# Side-chain replacements in a nanobody against a Kribbella RimI-like enzyme

The target is a ribosomal protein S18 acetylase RimI-like enzyme from Kribbella: MQIRSYVDADLARLIDLTIDTFGPFFEDSFRPLVGETIFTRQHGDWRGDYHQEVAGLHDPAQHKYVAIAEENGVLLGYVAWNVEPARSKGTVALLAVSAAYRRSNAGTALCEHAFEAMRAAHAEYVEIGTGGDDFHAPARAFYESLGCVKLPLAVYFREL

The starting nanobody, numbered sequentially along its chain: EVQLVESGGGLVQPGGSLRLSCAASGRTGSIYETGWFRQAPGKGRELVASINELLGSTYYPDSVEGRFTISRDNAKRMVYLQMNSLRAEDTAVYYCAAIRWFLGAGNYNYWGQGTQVTVSS

Computed backbone of the complex, before any changes:
Amino acid sequence: MQIRSYVDADLARLIDLTIDTFGPFFEDSFRPLVGETIFTRQHGDWRGDYHQEVAGLHDPAQHKYVAIAEENGVLLGYVAWNVEPARSKGTVALLAVSAAYRRSNAGTALCEHAFEAMRAAHAEYVEIGTGGDDFHAPARAFYESLGCVKLPLAVYFREL
Amino acid sequence: EVQLVESGGGLVQPGGSLRLSCAASGRTGSIYETGWFRQAPGKGRELVASINELLGSTYYPDSVEGRFTISRDNAKRMVYLQMNSLRAEDTAVYYCAAIRWFLGAGNYNYWGQGTQVTVSS
């Protein structure tokens, strides 16, 4: 497994992986949880949203970076992170690992790569967001295994 | 899709005040954090205020702390930047930007077109 910097040719594969990884949350978890009206108003075009979101992850002029985990030309996963120099703060924006390789060390290797880059950019801490719902339970366990401290939050919805 | 539109820019004398507005439309209920950035000619974009939509916590860099205040009106889907004690170095194009839940933490991916603020005697 090798970790390398993003190039523009990677974009299509990253979009596909992101949609495959997180799409089930929107359709199988969020939609049935909140119902059609709220789903439509919040994330009715989550697929299009990811095209825009992923295309904006790499922008070094804005301190936004992407790294790729690859083995024999196969995309294992990616990490997107950013740094706010004025706050000495790093953020993991997205982490996606191919379903076929989730039992590998790819997620850990990608996160440690991002943490090292944040340290080199003089970040003093990192913030990572994930959901409190069942779909995100593996992500919460993963980040806790890296020594992250959880601040639990809740968002409530009600149709009127 | 979230769309952001800034307003309230203009010409003001040093020591004066100005209030910028950011109107959000589209799927605004998914906005996690709103920030105000500025870009002076020949410089990069600089965050000058942010507000977390869930916690209500705010952030300001030292350059504007005590002079700028970010606030929100959730019923109107508006975020405001009150700028007091303006100085010539505050002259810039000011942008409203947003981060959405579940799409990318810490990544300001939704931007307005900007509003010009000019501080001159």

All structures and binding effects described here are computed predictions, not measurements.

## 1. Phe102→Lys

The binder's Phe102, in CDR3, packs against target Phe25, Phe26 and His136, and its backbone hydrogen-bonds to Tyr50. In the computational screen, Phe102→Lys is predicted to weaken binding. The variant has no reliable pose, but a charged amine plausibly suits these aromatic surroundings poorly. The starting design remains the baseline.

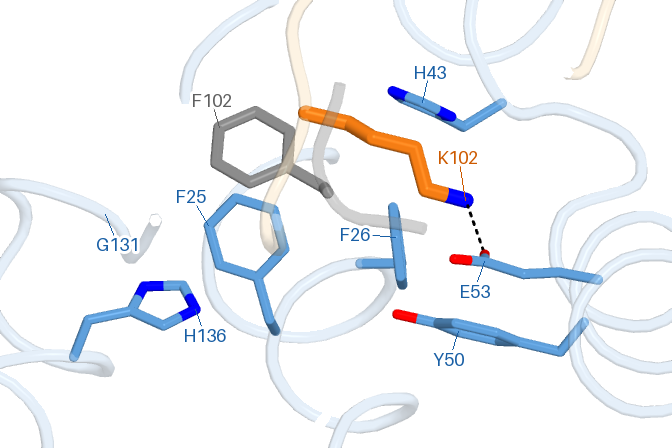
Phe102→Lys near target Phe25, Phe26 and His136, with the old side chain gray, the new one orange and target residues blue. Dashes in these pictures mark polar contacts in a single prediction; the text goes by what most predictions agree on, which may be fewer bonds.

## 2. Asn109→Gln

CDR3 Asn109 hydrogen-bonds to target Lys64 and to the side chain and backbone of Glu53. Lengthening it to glutamine is a probable impairment. No dependable pose emerges, though the extra methylene may carry the amide past its partners. Asparagine stays.

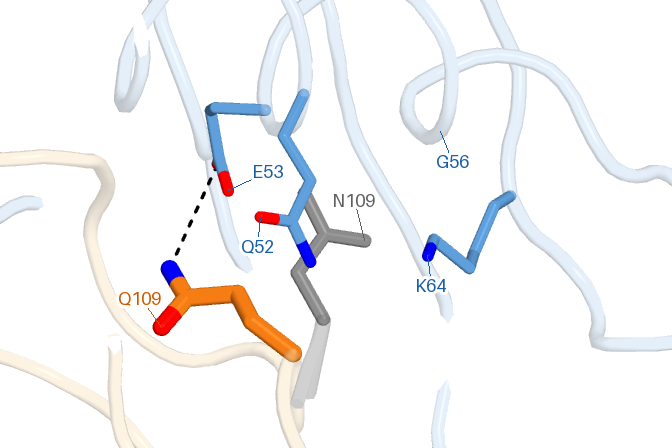
Asn109→Gln with target Gln52, Glu53 and Lys64.

## 3. Leu103→His

CDR3 Leu103 lies against target His43 and the helical residues Asp49, Tyr50 and Glu53. Under Leu103→His, predicted affinity hardly moves. The variant's placement is uncertain, so contacts cannot explain this tolerance. The baseline keeps leucine.

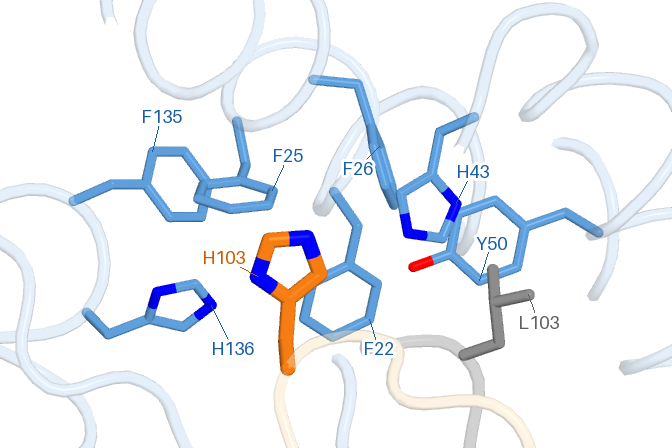
Leu103→His, overlaid on the earlier design's pose, with target Phe26, His43 and Tyr50.

## 4. Tyr59→Ile + Arg100→Lys

CDR2 Tyr59 rests on target Arg87, while CDR3 Arg100 forms a salt bridge with target Asp49 and hydrogen-bonds to His43 and the Gln42 backbone. The pair of replacements is predicted to weaken binding and is not kept. No trustworthy pose results. Losing the aromatic ring or the guanidinium group could matter, but their effects cannot be separated.

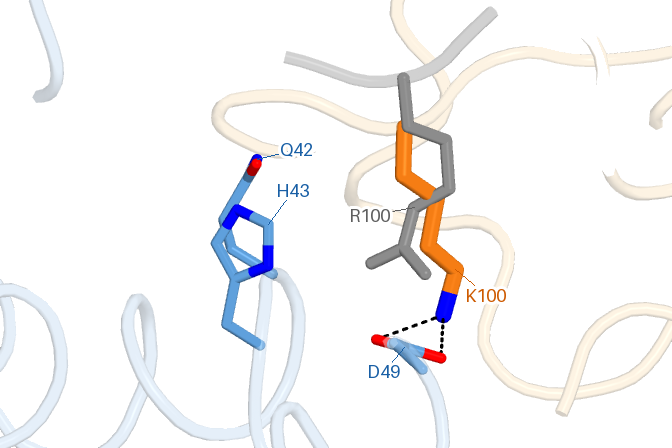
Arg100→Lys with target Gln42, His43 and Asp49.

## 5. Phe102→Asn

This variant returns to the binder's Phe102, beside target Phe25, Phe26 and His136. Asparagine here is a probable impairment, and the baseline stands. The pose is again unresolved. Together with the lysine result, this suggests that the site disfavors polar side chains, whether charged or neutral.

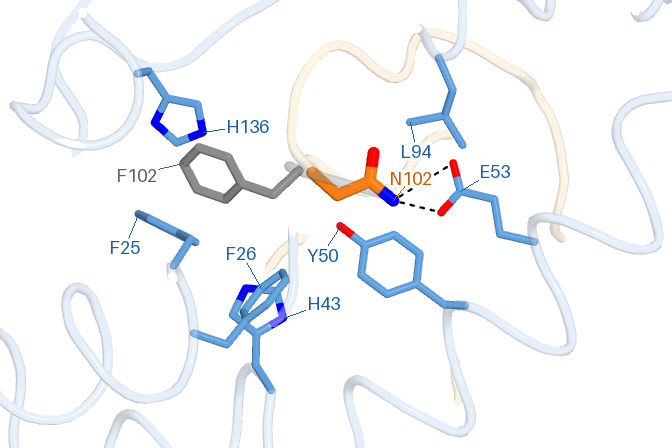
Phe102→Asn with target Phe25, Phe26 and His136.

## 6. Ala105→Trp

CDR3 Ala105 makes a backbone-to-backbone hydrogen bond with Ala93, on a target strand. Under Ala105→Trp, predicted affinity rises. Tryptophan preserves that bond, packs against target Glu127, Ile128 and Gly129, and hydrogen-bonds to Glu127. The indole probably helps by covering surface that a methyl group cannot reach while also supplying a donor. Elsewhere, the binder's framework Arg45 meets target Gln62. This variant becomes the baseline.

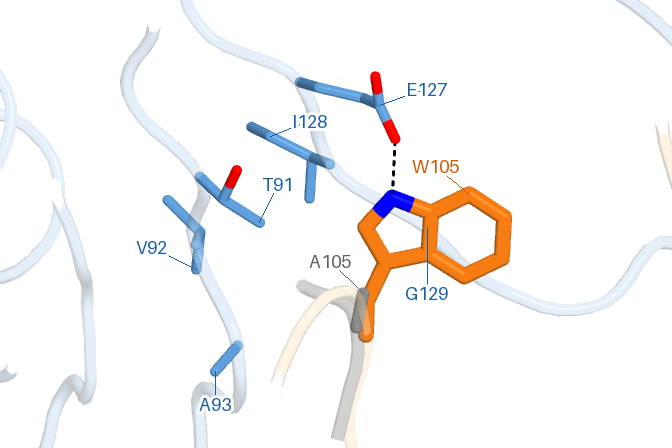
Ala105→Trp with target Ala93, Glu127, Ile128 and Gly129.

## 7. Tyr59→Glu + Tyr110→Phe

The binder's Tyr59 contacts target Arg87, and its CDR3 Tyr110 lies against target Gln52. The screen predicts weaker binding for this combination, which is set aside. Glutamate could in principle pair with Arg87, but there is no credible pose to show it. The cost may come from removing the ring at 59, the hydroxyl at 110, or both.

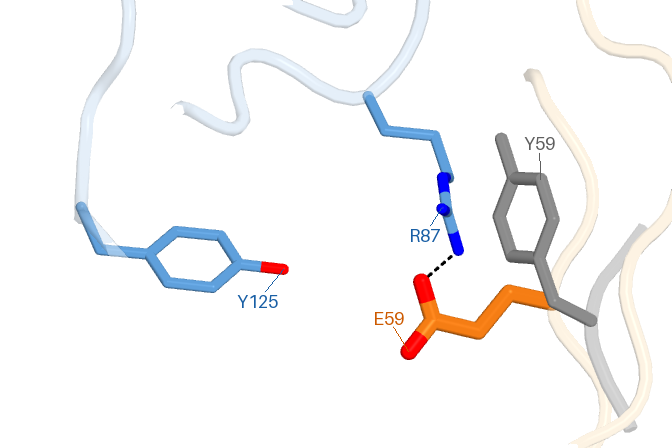
Tyr59→Glu with target Arg87 and Tyr125.

## 8. Arg27→His

In the current baseline, CDR1 Arg27 hydrogen-bonds to the backbone of target Thr40 and touches Arg41 and Gly44. Histidine here is probably neutral for binding. It packs on target Gln42 instead, while the binder's Glu1 and Tyr110 gain hydrogen bonds to target Asp49 and Glu53, respectively. These gains may offset the losses. The baseline retains arginine.

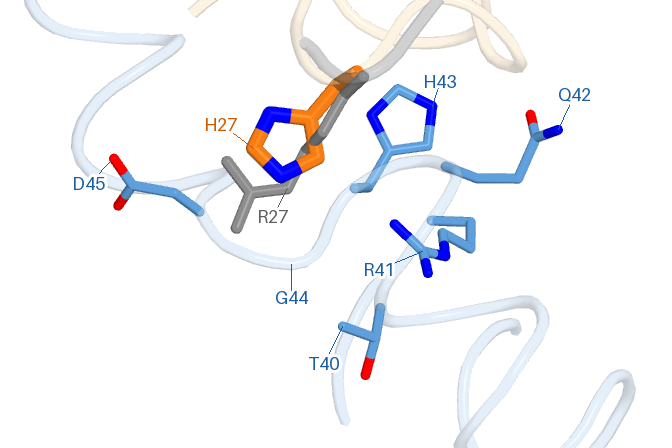
Arg27→His with target Thr40, Arg41, Gln42 and Gly44.

## 9. Gly104→Ser

CDR3 Gly104 only grazes target Glu53, Ala93 and Leu94. With Gly104→Ser, modelled affinity moves upward. Serine hydrogen-bonds to Glu53 and packs against Leu94, suggesting that a small hydroxyl side chain fits the gap between helix and strand. The binder's Tyr110 also engages Glu53, although CDR2 loses contact with target Leu153. Serine joins Trp105 in the baseline.

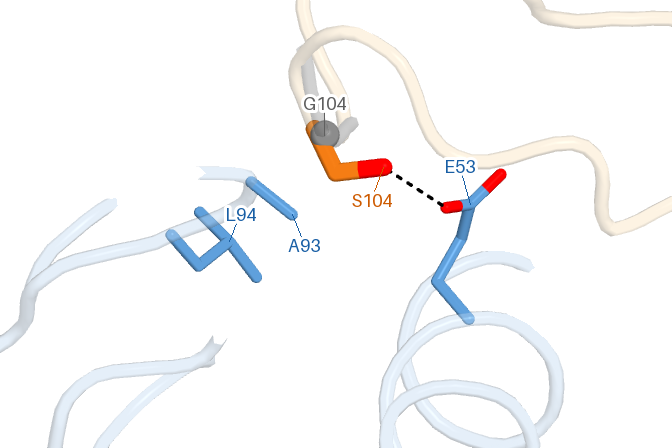
Gly104→Ser with target Glu53, Ala93 and Leu94.

## 10. Ser30→Leu + Arg100→Asn

CDR1 Ser30 sits against target Gln42, and the binder's Arg100 bonds to that residue's backbone and pairs with target Asp49. These replacements are predicted to weaken binding substantially and are discarded. Both new side chains make only marginal contact. The binder's Arg27 shifts to Asp49, giving up its earlier partners. Loss of the salt bridge from position 100 is a plausible cause, but Leu30 may contribute.

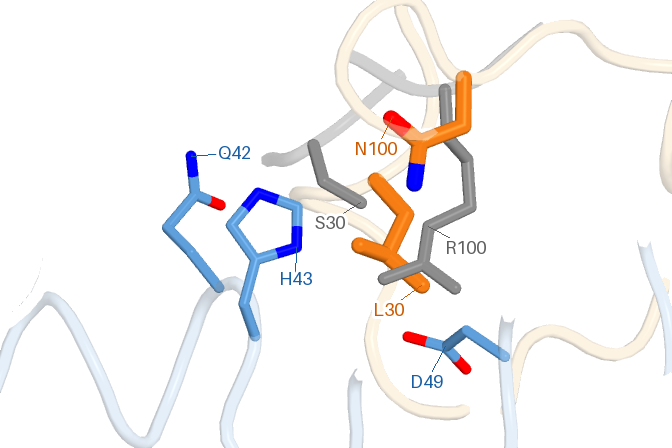
Ser30→Leu + Arg100→Asn with target Gln42, His43 and Asp49.

## 11. Leu103→Val

The binder's Leu103 packs among target His43, Asp49, Tyr50 and Glu53, and now has a backbone hydrogen bond to Tyr50. Valine is a probable impairment, and a large one. It keeps these contacts except that with His43, while the binder's Gly29, Ser30 and Trp101 lose contacts with target Gln42 or His43. The shorter, β-branched side chain seems unable to span the site, a reach that histidine may retain. Leucine stays.

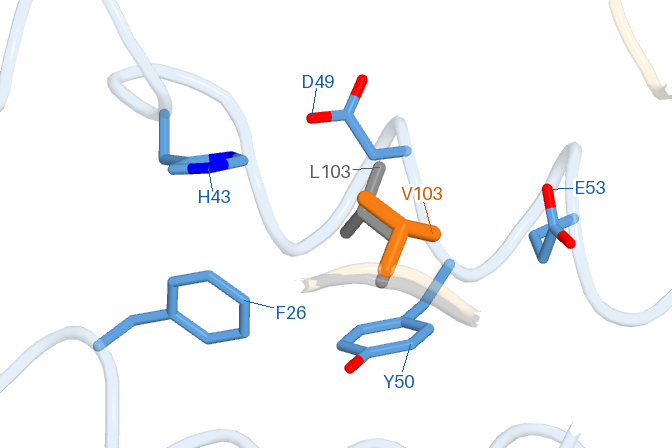
Leu103→Val with target His43, Asp49, Tyr50 and Glu53.

## 12. Leu54→Met + Arg100→His

CDR2 Leu54 touches target Val155, while the binder's Arg100 engages target Asp49 and the Gln42 backbone. Under this pair, predicted affinity falls sharply, so the baseline is unchanged. No reliable pose is available. Histidine, short and mostly uncharged, is probably a poor partner for Asp49, though the effect of methionine is not isolated.

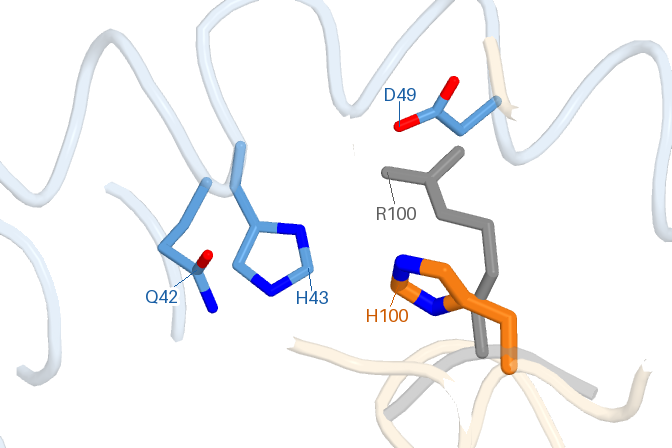
Arg100→His with target Gln42, His43 and Asp49.

## 13. Leu103→Phe + Ser104→Leu

The binder's Leu103 lies between target His43 and the helix bearing Tyr50, and its neighbor Ser104 contacts target Glu53 and Leu94. Enlarging both is predicted to weaken binding greatly, and neither replacement is kept. The pose is uncertain. Leucine cannot make serine's side-chain hydrogen bond, and the combined bulk may crowd the site.

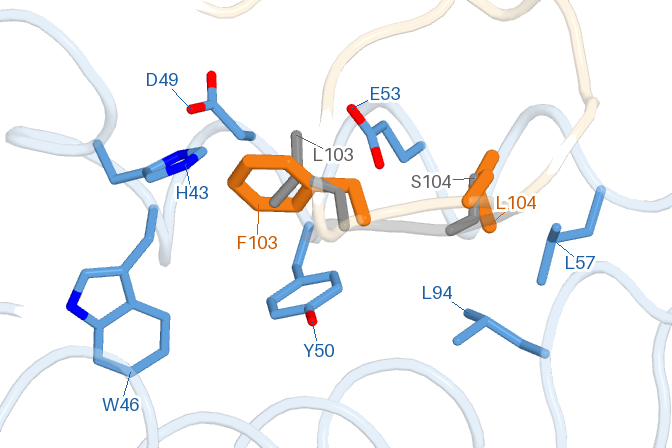
Leu103→Phe + Ser104→Leu with target His43, Tyr50, Glu53 and Leu94.

## 14. Phe102→Gly + Asn109→Ser

The binder's Phe102 packs on target Phe25 and Phe26, with a backbone bond to Tyr50, and its Asn109 hydrogen-bonds to the backbones of target Gln52 and Glu53. Shrinking both is a probable improvement. Gly102 makes little contact, whereas Ser109 keeps a backbone bond to Gln52 and bonds to the Glu53 side chain. The binder's Trp101 gains a hydrogen bond to target Gln42.

The ring at 102 is therefore dispensable in this context. Glycine may let the loop settle without placing a polar side chain among aromatics, but neither replacement can be credited alone. Both enter the baseline.

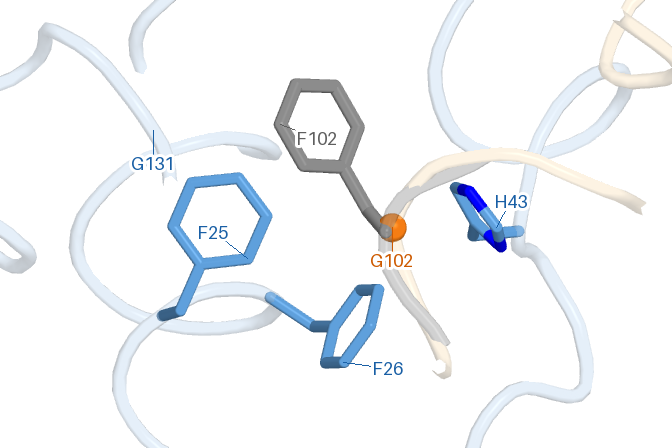
Phe102→Gly with target Phe25, Phe26 and His43.

## 15. Glu33→Lys + Arg100→Lys

CDR1 Glu33 has no persistent target contact, while the binder's Arg100 pairs with target Asp49 and hydrogen-bonds to Gln42 and His43. Under these replacements, predicted affinity increases, and both are adopted. Lys100 retains the salt bridge and packs against Asp49, and the binder's Gly29 and Ser30 hydrogen-bond to Gln42.

Lys33 also has no steady partner, so contacts do not explain its role, though the charge reversal may suit the acidic target surface. Lys100 also appears in variant 4, with a different companion and baseline, so it cannot be called better than arginine on its own.

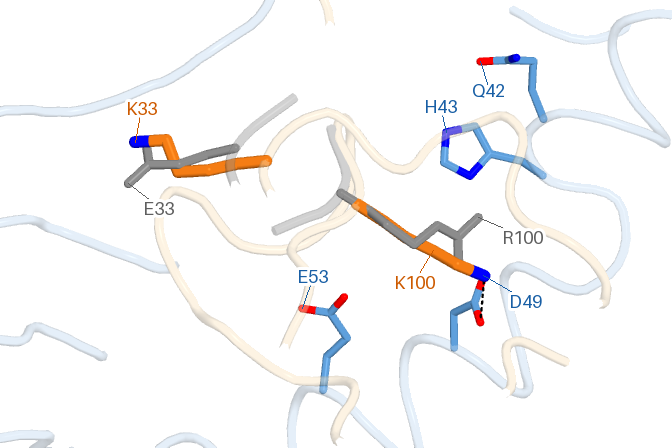
Arg100→Lys + Glu33→Lys with target Gln42, His43, Asp49 and Glu53.

## The resulting design and the target's preferences

The best design carries Glu33→Lys + Arg100→Lys + Phe102→Gly + Gly104→Ser + Ala105→Trp + Asn109→Ser. It has a confidently modelled interface and is predicted to bind far better than the starting nanobody.

Its sequence is: EVQLVESGGGLVQPGGSLRLSCAASGRTGSIYKTGWFRQAPGKGRELVASINELLGSTYYPDSVEGRFTISRDNAKRMVYLQMNSLRAEDTAVYYCAAIKWGLSWGNYSYWGQGTQVTVSS

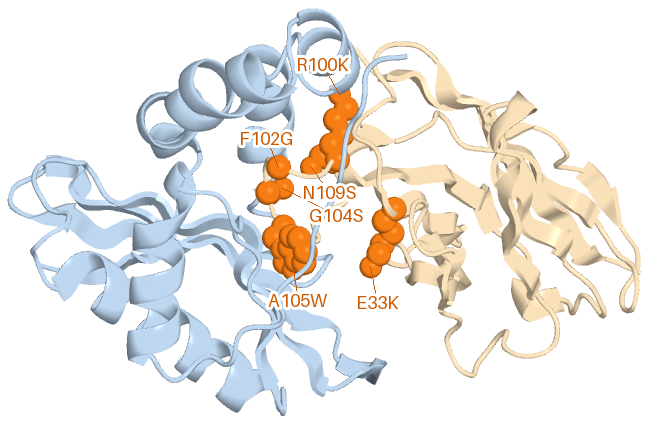
The final complex, with the target pale blue, the binder pale orange and side chains that differ from the start as orange spheres.

The predictions favor an interface carried by CDR3, with CDR1 supporting it at target Gln42. At binder position 100, they favor a long, positively charged side chain facing target Asp49. Leucine at 103 spans target His43 and the adjacent helix, while tryptophan at 105 covers target Glu127 to Gly129 and keeps its backbone bond to Ala93. Small hydroxyl side chains at 104 and 109, together with Tyr110, supply donors to target Glu53. Position 102 can be glycine, at least alongside Ser109, and in the final model Trp101 packs against target Phe25 and Phe30.

The predictions disfavor lysine or asparagine at binder position 102, valine at 103 and glutamine at 109. Paired replacements also suggest, less securely, avoiding short neutral residues at 100, added bulk across 103 and 104, and loss of Tyr59 beside target Arg87.